Nanobody mutations against an archaeal KEOPS complex subunit

Target, an archaeal KEOPS subunit or one domain of it: MKVKEVKAVIELKVPCPEVVFSSINPEIREPPTDRYTGKLKKDKGKVTFEFKAKDLVAFRAAINAYIRWVRSICEIYDIYLKEGLK

Starting nanobody: QVQLVESGGGLVQAGGSLRLSCAASGFISDDSIIAWYRQAPGKEREWVAAIRGGGDITRYADSVKGRFTISRDNAKNTVYLQMNSLKPEDTAVYYCNVAQFLNVPNVPQYWGQGTQVTVSA

Predicted starting complex, target first:
């Protein structure tokens, strides 16, 4: 018994949707494996991931990688916005 | 490719006001962060205030909240720092900075030459 396909739509409200999109979009369009595909969309105040994966392992790996990346970008951005440069 | 020129500094008595300008040349994205810093003699540079390139979010250091206002011209190429109720401890060279957020991790930064603000008792 196996999971045949995983589809997900993940909407993230972020302070910097343009920089998130520009930073991640080249990579998500060229995934390192054929076990998933993804698209990234930007809108005012948010980004949306659309994933399609062949199995749960591939899905979990993709989500972990990209959501962590978004968090890192936003954390860097918040530092500049709230505390400035040292 | 972004060049910044500050102006509007000078000598003012405590309780007075000054308006600093930062004129930018070149493109600044809506996600970029434009900030004012200051440095007094013998001290480290201190962040003062920041505004997003799109003008929608502002932030202030605790030491200037309620006294300073950062704003951006609708034409997007000039940022202002209105400084009210000035105190002698506000004496410093004030610098404009742009952190150009086009993509991470490359965040180029641009600095102006600074403008002197001196507040006398």
């Amino acid at each position: 018994m196996k999971v045949k396909e995983v589809k997900a739509v993940i909407e993230l409200k972020v302070p910097c949707p343009e920089v998130v999109f520009s930073s991640i979009n080249p990579e998500i369009r060229e995934p390192p494996t054929d076990r998933y595909t993804g698209k990234l969309k930007k809108d005012k105040g948010k980004v949306t991931f659309e994933f399609k994966a062949k199995d749960l392992v591939a899905f979990r790996a993709a989500i972990n990688a990209y959501i962590r990346w978004v968090r890192s970008i936003c954390e860097i951005y918040d530092i500049y916005l709230k505390e400035g440069l040292k | 490719q972004v060049q910044l020129v500050e102006s509007g500094g000078g000598l003012v008595q405590a309780g007075g006001s000054l308006r600093l300008s930062c004129a930018a040349s070149g493109f600044i994205s809506d996600d970029s962060i434009i900030a004012w810093y200051r440095q007094a003699p013998g001290k480290e540079r201190e962040w003062v205030a920041a505004i997003r390139g799109g003008g929608d979010i502002t932030r202030y250091a605790d030491s200037v909240k309620g006294r300073f206002t950062i704003s951006r011209d609708n034409a997007k190429n000039t940022v202002y720092l209105q400084m009210n109720s000035l105190k002698p401890e506000d004496t410093a060279v004030y610098y404009c900075n742009v952190a150009q957020f086009l993509n991470v991790p490359n965040v180029p930064q641009y600095w102006g030459q600074g403008t002197q603000v001196t507040v006398s008792a």

The site spanned two helical stretches of the target, one bearing Glu18, Val19, Ser22 and Ser23, the other Ile73, Tyr77, Tyr80 and Leu81, along with neighboring loop residues. All three CDRs and several framework residues reached it. Numbering is sequential along each chain, not by an antibody scheme.

All structures and mutation effects were inferred from computational predictions, and none was measured. Each mutant was made from, and compared with, the reference: the best design up to that point.

Mutant 1 combined Asp31Tyr and Phe101Tyr. In CDR1, Asp31 had hydrogen-bonded to the backbone of target Glu18 and Val19; in CDR3, Phe101 had lain against target Val19, Tyr77 and Tyr80. The predicted effect on affinity was detrimental. No reliable pose emerged. Losing the carboxylate or burying a new hydroxyl could each have been responsible.

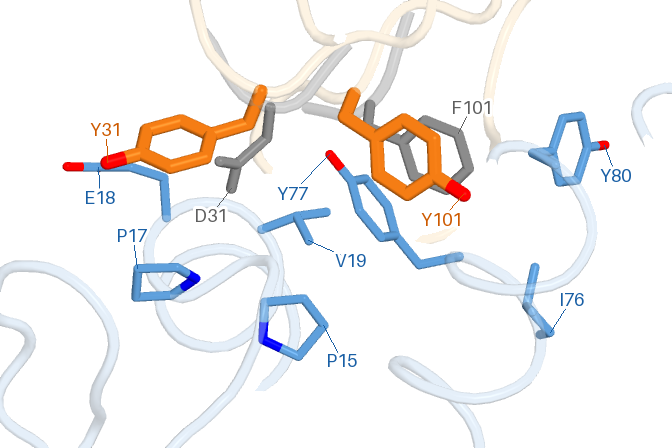
Asp31Tyr and Phe101Tyr laid onto the reference pose near target Glu18, Val19, Tyr77 and Tyr80, with old side chains gray, new ones orange and target residues blue. In every panel, a dashed line is a polar contact in that particular model; the description keeps to bonds found in a majority of the models.

Mutant 2 carried Val104His in CDR3. Val104 had touched target Ile73 and made a backbone hydrogen bond to target Ser23. Of the reference and this mutant, neither was predicted to bind better. Histidine appeared tolerated, but its placement was too uncertain to say why.

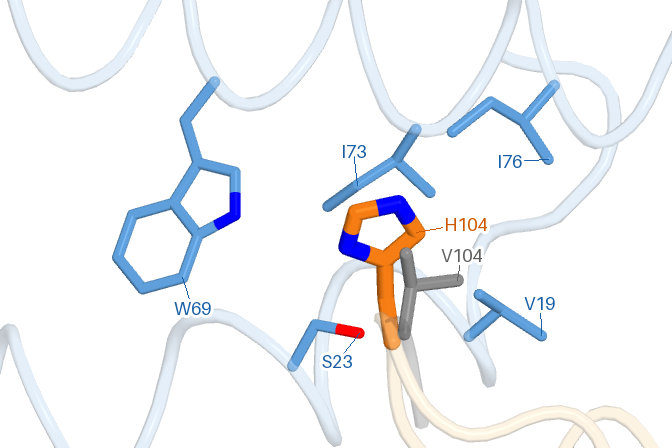
Val104His with target Val19, Ser23, Ile73 and Ile76.

Mutant 3 changed CDR3 with Asn97Trp, Asn103Leu and Gln109Phe. Asn103 had rested against target Ser22 and Ser23, while Gln109 contacted target Leu85 and Asn97 only grazed it. This binder was a weaker predicted hit than the reference. It lacked a dependable pose, so the cost of these three hydrophobic replacements could not be apportioned.

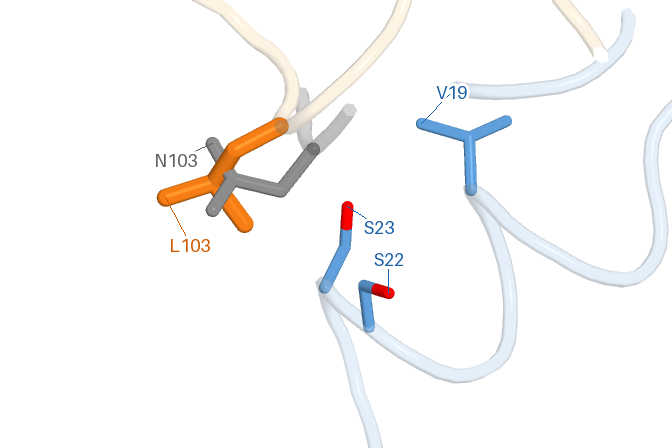
Asn103Leu with target Val19, Ser22 and Ser23.

Mutant 4 combined Asp31His, Ala50Arg and Phe101Pro. Asp31 and Phe101 still had their starting contacts around target Val19 and Tyr77, and Ala50 in CDR2 brushed target Leu81. Relative to the reference, the mutant was expected to bind worse. Its pose was unresolved; the lost aromatic ring, the lost carboxylate and crowding by arginine were all plausible causes.

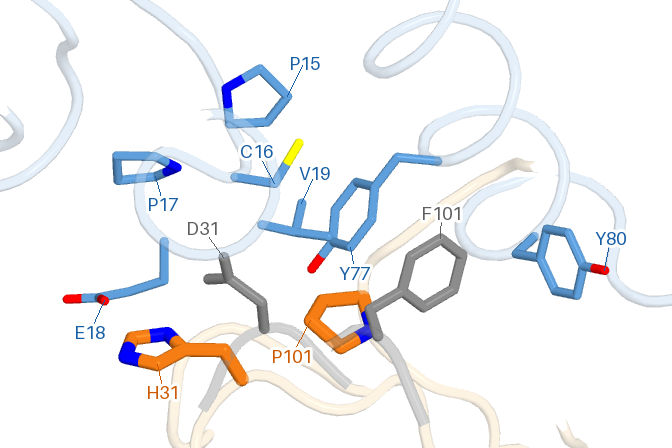
Asp31His and Phe101Pro laid onto the reference pose near target Glu18, Val19, Tyr77 and Tyr80.

Mutant 5 carried Asn103Gln, lengthening the amide that lay against target Ser22 and Ser23. It showed unchanged predicted binding. Glutamine hydrogen-bonded to the Ser22 backbone and stayed against Ser23, suggesting that either amide suited this polar patch.

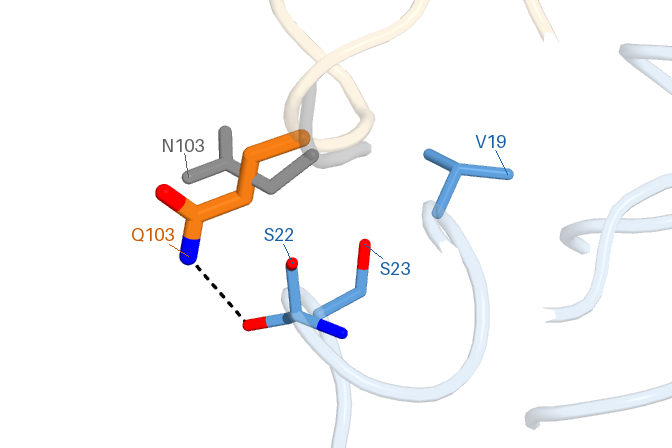
Asn103Gln with target Val19, Ser22 and Ser23.

Mutant 6 carried Leu102Ile, at a CDR3 position that only skimmed target Val19 and Ser22. The computed effect on affinity was beneficial, and this became the reference. Isoleucine kept just a faint contact with Ser22, so contacts did not explain the gain. Its branching near the backbone may have steadied the loop.

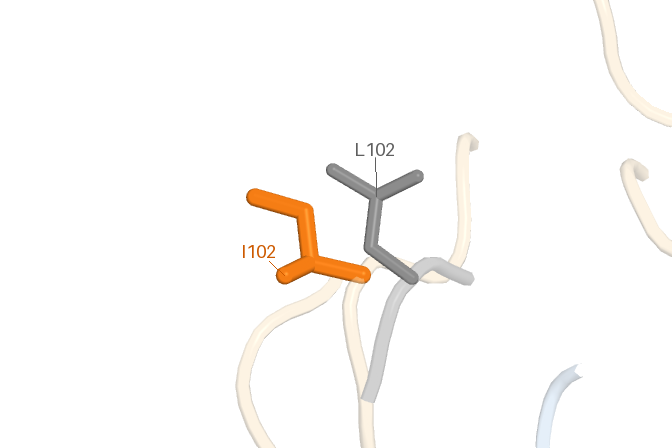
Leu102Ile, with no target residue close enough to draw.

Mutant 7 carried Asp30Phe in CDR1, where aspartate had made no lasting target contact. Of the two designs, the reference was the better predicted binder. The mutant could not be placed reliably, and no lost contact accounted for the decline.

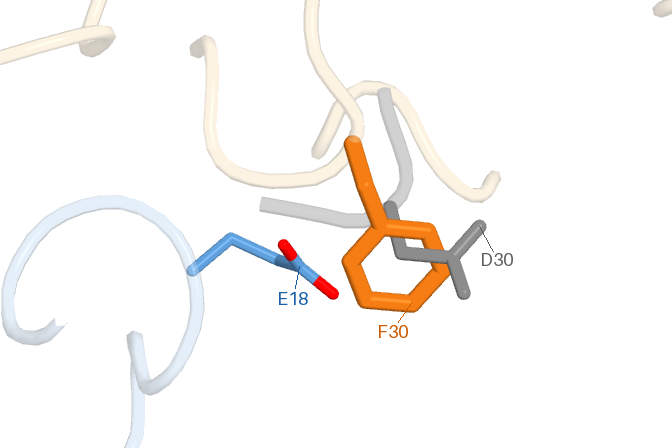
Asp30Phe with target Glu18.

Mutant 8 carried Val104Ser. In this reference, valine touched both target Ile73 and Ile76 and kept its backbone bond to target Ser23. The serine binder was a weaker predicted hit. No trustworthy pose was obtained, but serine was probably too small to cover the two isoleucines as valine had, and as histidine perhaps could.

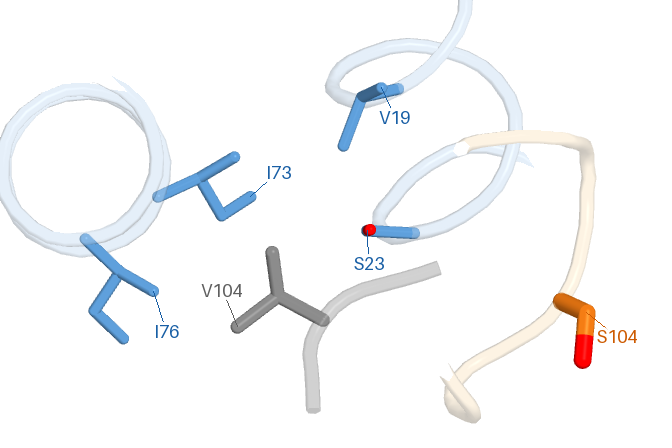
Val104Ser laid onto the reference pose with target Val19, Ser23, Ile73 and Ile76.

Mutant 9 paired Ile33Ser in CDR1 with Val107Lys in CDR3. Ile33 had sat against target Tyr77, Tyr80 and Leu81, and Val107 against Tyr80. Relative to the reference, the mutant was predicted to bind far worse. Its pose was uncertain. Both mutations put polar groups at a largely hydrophobic helix face, a likely reason, though neither was tested alone.

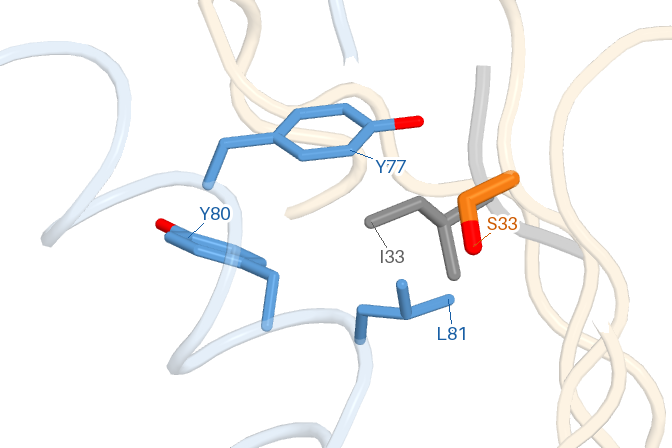
Ile33Ser laid onto the reference pose with target Tyr77, Tyr80 and Leu81.

Mutant 10 combined Ser29Ala and Asp31Gly in CDR1. Ser29 had grazed target Glu18; Asp31 had bonded to the backbone of target Glu18 and Val19 while lying near Glu18's like charge. Predicted binding was about unchanged. Ala29 made no steady contact, and Gly31 kept only the backbone bond to target Tyr77. Binder Ile102 gained a backbone bond to target Ser22, while binder Arg52 lost its bond to Tyr77. Relief of charge repulsion may have offset the losses.

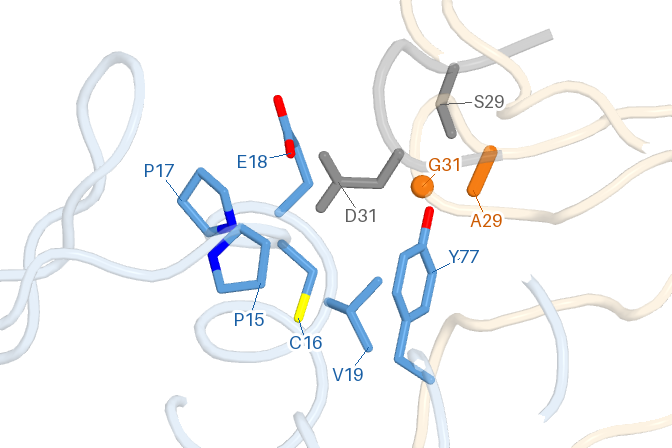
Asp31Gly and Ser29Ala with target Cys16, Glu18, Val19 and Tyr77.

Mutant 11 carried Phe101Leu, replacing the ring that lay against target Val19, Tyr77 and Tyr80. The expected effect on affinity was detrimental. Although no reliable pose emerged, this single mutation suggested that hydrophobicity alone was insufficient. Given the earlier mutants containing tyrosine and proline here, a flat ring without a hydroxyl seemed the best fit.

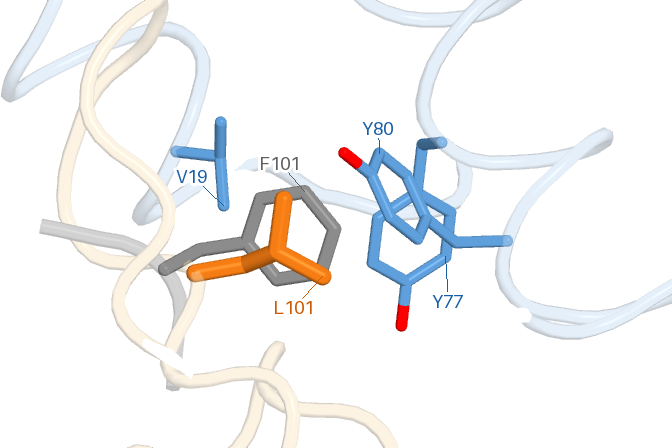
Phe101Leu with target Val19, Tyr77 and Tyr80.

Mutant 12 paired Arg52Val in CDR2 with Val104Gln. Arg52 had hydrogen-bonded to target Tyr77 and the target Pro15 backbone, and Val104 had covered target Ile73 and Ile76. Of the two designs, the reference was by far the better predicted binder. The mutant had no dependable pose. Valine could not make arginine's side-chain bonds, and glutamine may have suited the isoleucines poorly; either could have contributed.

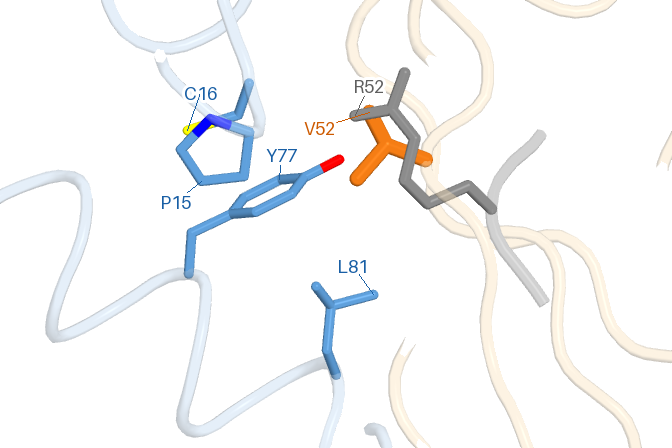
Arg52Val with target Pro15, Cys16, Tyr77 and Leu81.

Mutant 13 carried Pro108Ile, at a CDR3 position without steady target contact. This binder was a stronger predicted hit and became the reference. Isoleucine made no steady contact either, but binder Arg52 reached target Leu81 and binder Ile102 gained a backbone bond to target Ser22. Binder Tyr37 and Asn103 lost contact with target Gly84 and Ser22, respectively. Removing proline may have let the loop settle differently.

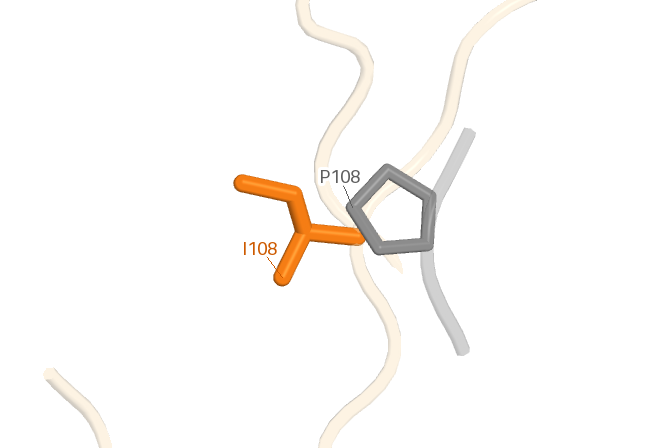
Pro108Ile, with no target residue close enough to draw.

Mutant 14 combined Val104Ile and Pro105Arg in CDR3. Val104 had contacted target Ile73, Ile76 and Ser23, whereas Pro105 only brushed target Tyr80. Relative to the reference, the pair was expected to bind better, and it was carried forward. Ile104 kept those contacts and added target Val19 and Tyr77; Arg105 made no steady contact, and binder Arg52 lost its bond to Tyr77. Fuller hydrophobic packing was a plausible reason, though an effect of replacing proline could not be excluded.

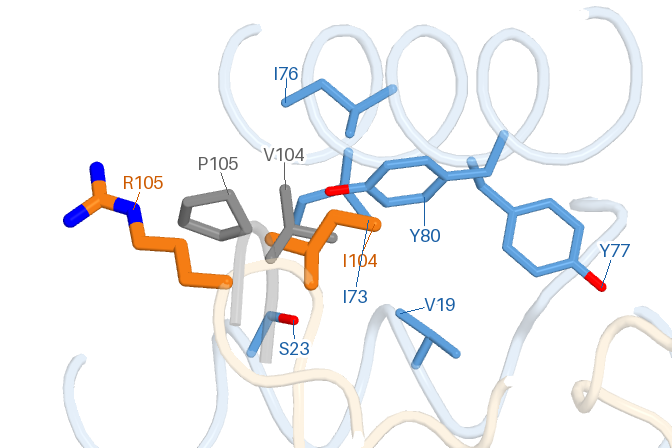
Val104Ile and Pro105Arg with target Val19, Ile73, Ile76, Tyr77 and Tyr80.

Mutant 15 carried Arg59Tyr in CDR2, where arginine had lain along target Leu81 and Lys82. It showed essentially unchanged predicted binding. Tyrosine touched the same two residues, suggesting that this position supplied surface contact and needed no positive charge.

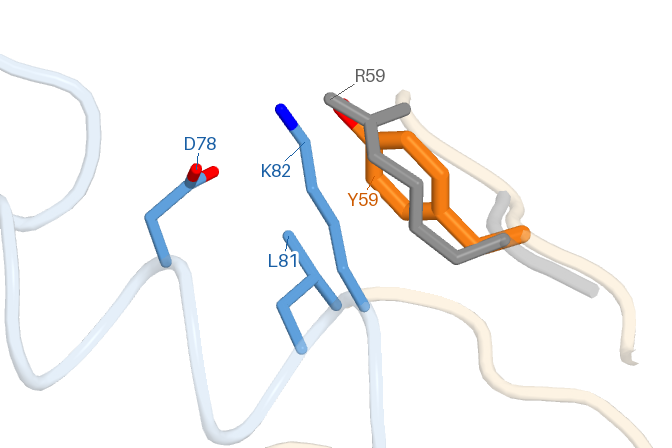
Arg59Tyr with target Asp78, Leu81 and Lys82.

Mutant 16 combined Asp31Glu, Ile33Phe and Val107Ile. Asp31 had bonded to the backbone of target Glu18 and Val19, Ile33 had touched target Tyr77, Tyr80 and Leu81, and Val107 now only grazed target Tyr80 and Leu85. The predicted effect on affinity was beneficial, and all three were kept. Glu31 preserved the bonds and reached target Pro17, Phe33 added Leu85, and Ile107 sat firmly against Tyr80 and Leu85. Binder Arg52 regained its Tyr77 bond, while binder Gln109 lost Leu85. Larger side chains of similar chemistry probably filled the interface better, but none could be credited individually.

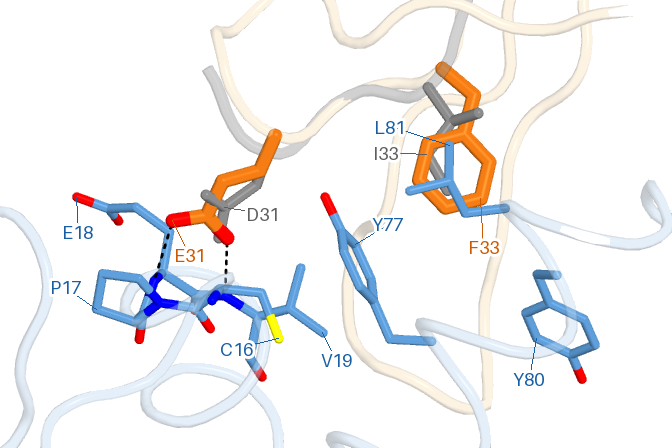
Asp31Glu and Ile33Phe with target Pro17, Glu18, Val19, Tyr77, Tyr80 and Leu81.

Mutant 16 was the best design overall, with a confidently modelled interface and far better predicted binding than the start. It carried Asp31Glu, Ile33Phe, Leu102Ile, Val104Ile, Pro105Arg, Val107Ile and Pro108Ile.

Final nanobody: QVQLVESGGGLVQAGGSLRLSCAASGFISDESFIAWYRQAPGKEREWVAAIRGGGDITRYADSVKGRFTISRDNAKNTVYLQMNSLKPEDTAVYYCNVAQFINIRNIIQYWGQGTQVTVSA

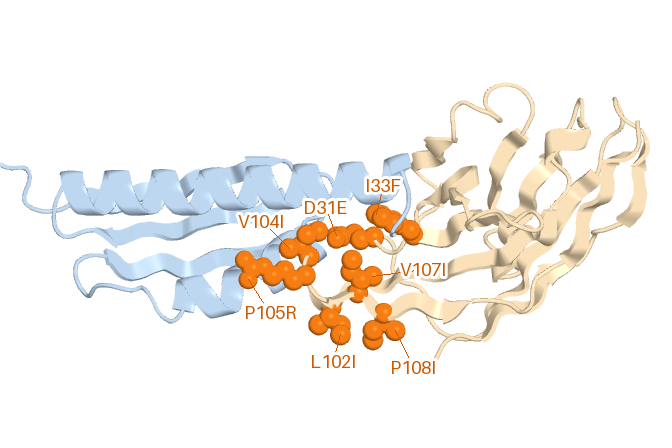
The final complex, target pale blue and binder pale orange, with side chains that differ from the start as orange spheres.

For this target, the predictions favored broad hydrophobic coverage of Val19, Ile73, Ile76, Tyr77, Tyr80, Leu81 and Leu85, supplied by binder Phe33, Phe101, Ile104 and Ile107. Polar contacts bordered that core: binder Arg52 bonded to target Pro15 and Tyr77, and the CDR3 backbone to target Ser22 and Ser23. An acid at binder position 31 suited the target backbone at Glu18 and Val19, though it appeared dispensable. Binder position 103 accepted either amide, and 59 arginine or tyrosine. Isoleucine was favored at binder positions 102 and 108 despite little side-chain contact.

The predictions disfavored leucine at binder position 101, serine at 104 and phenylalanine at 30. The largest predicted losses came from paired mutations, Ile33Ser with Val107Lys and Arg52Val with Val104Gln, which argued against making the hydrophobic core polar or giving up Arg52.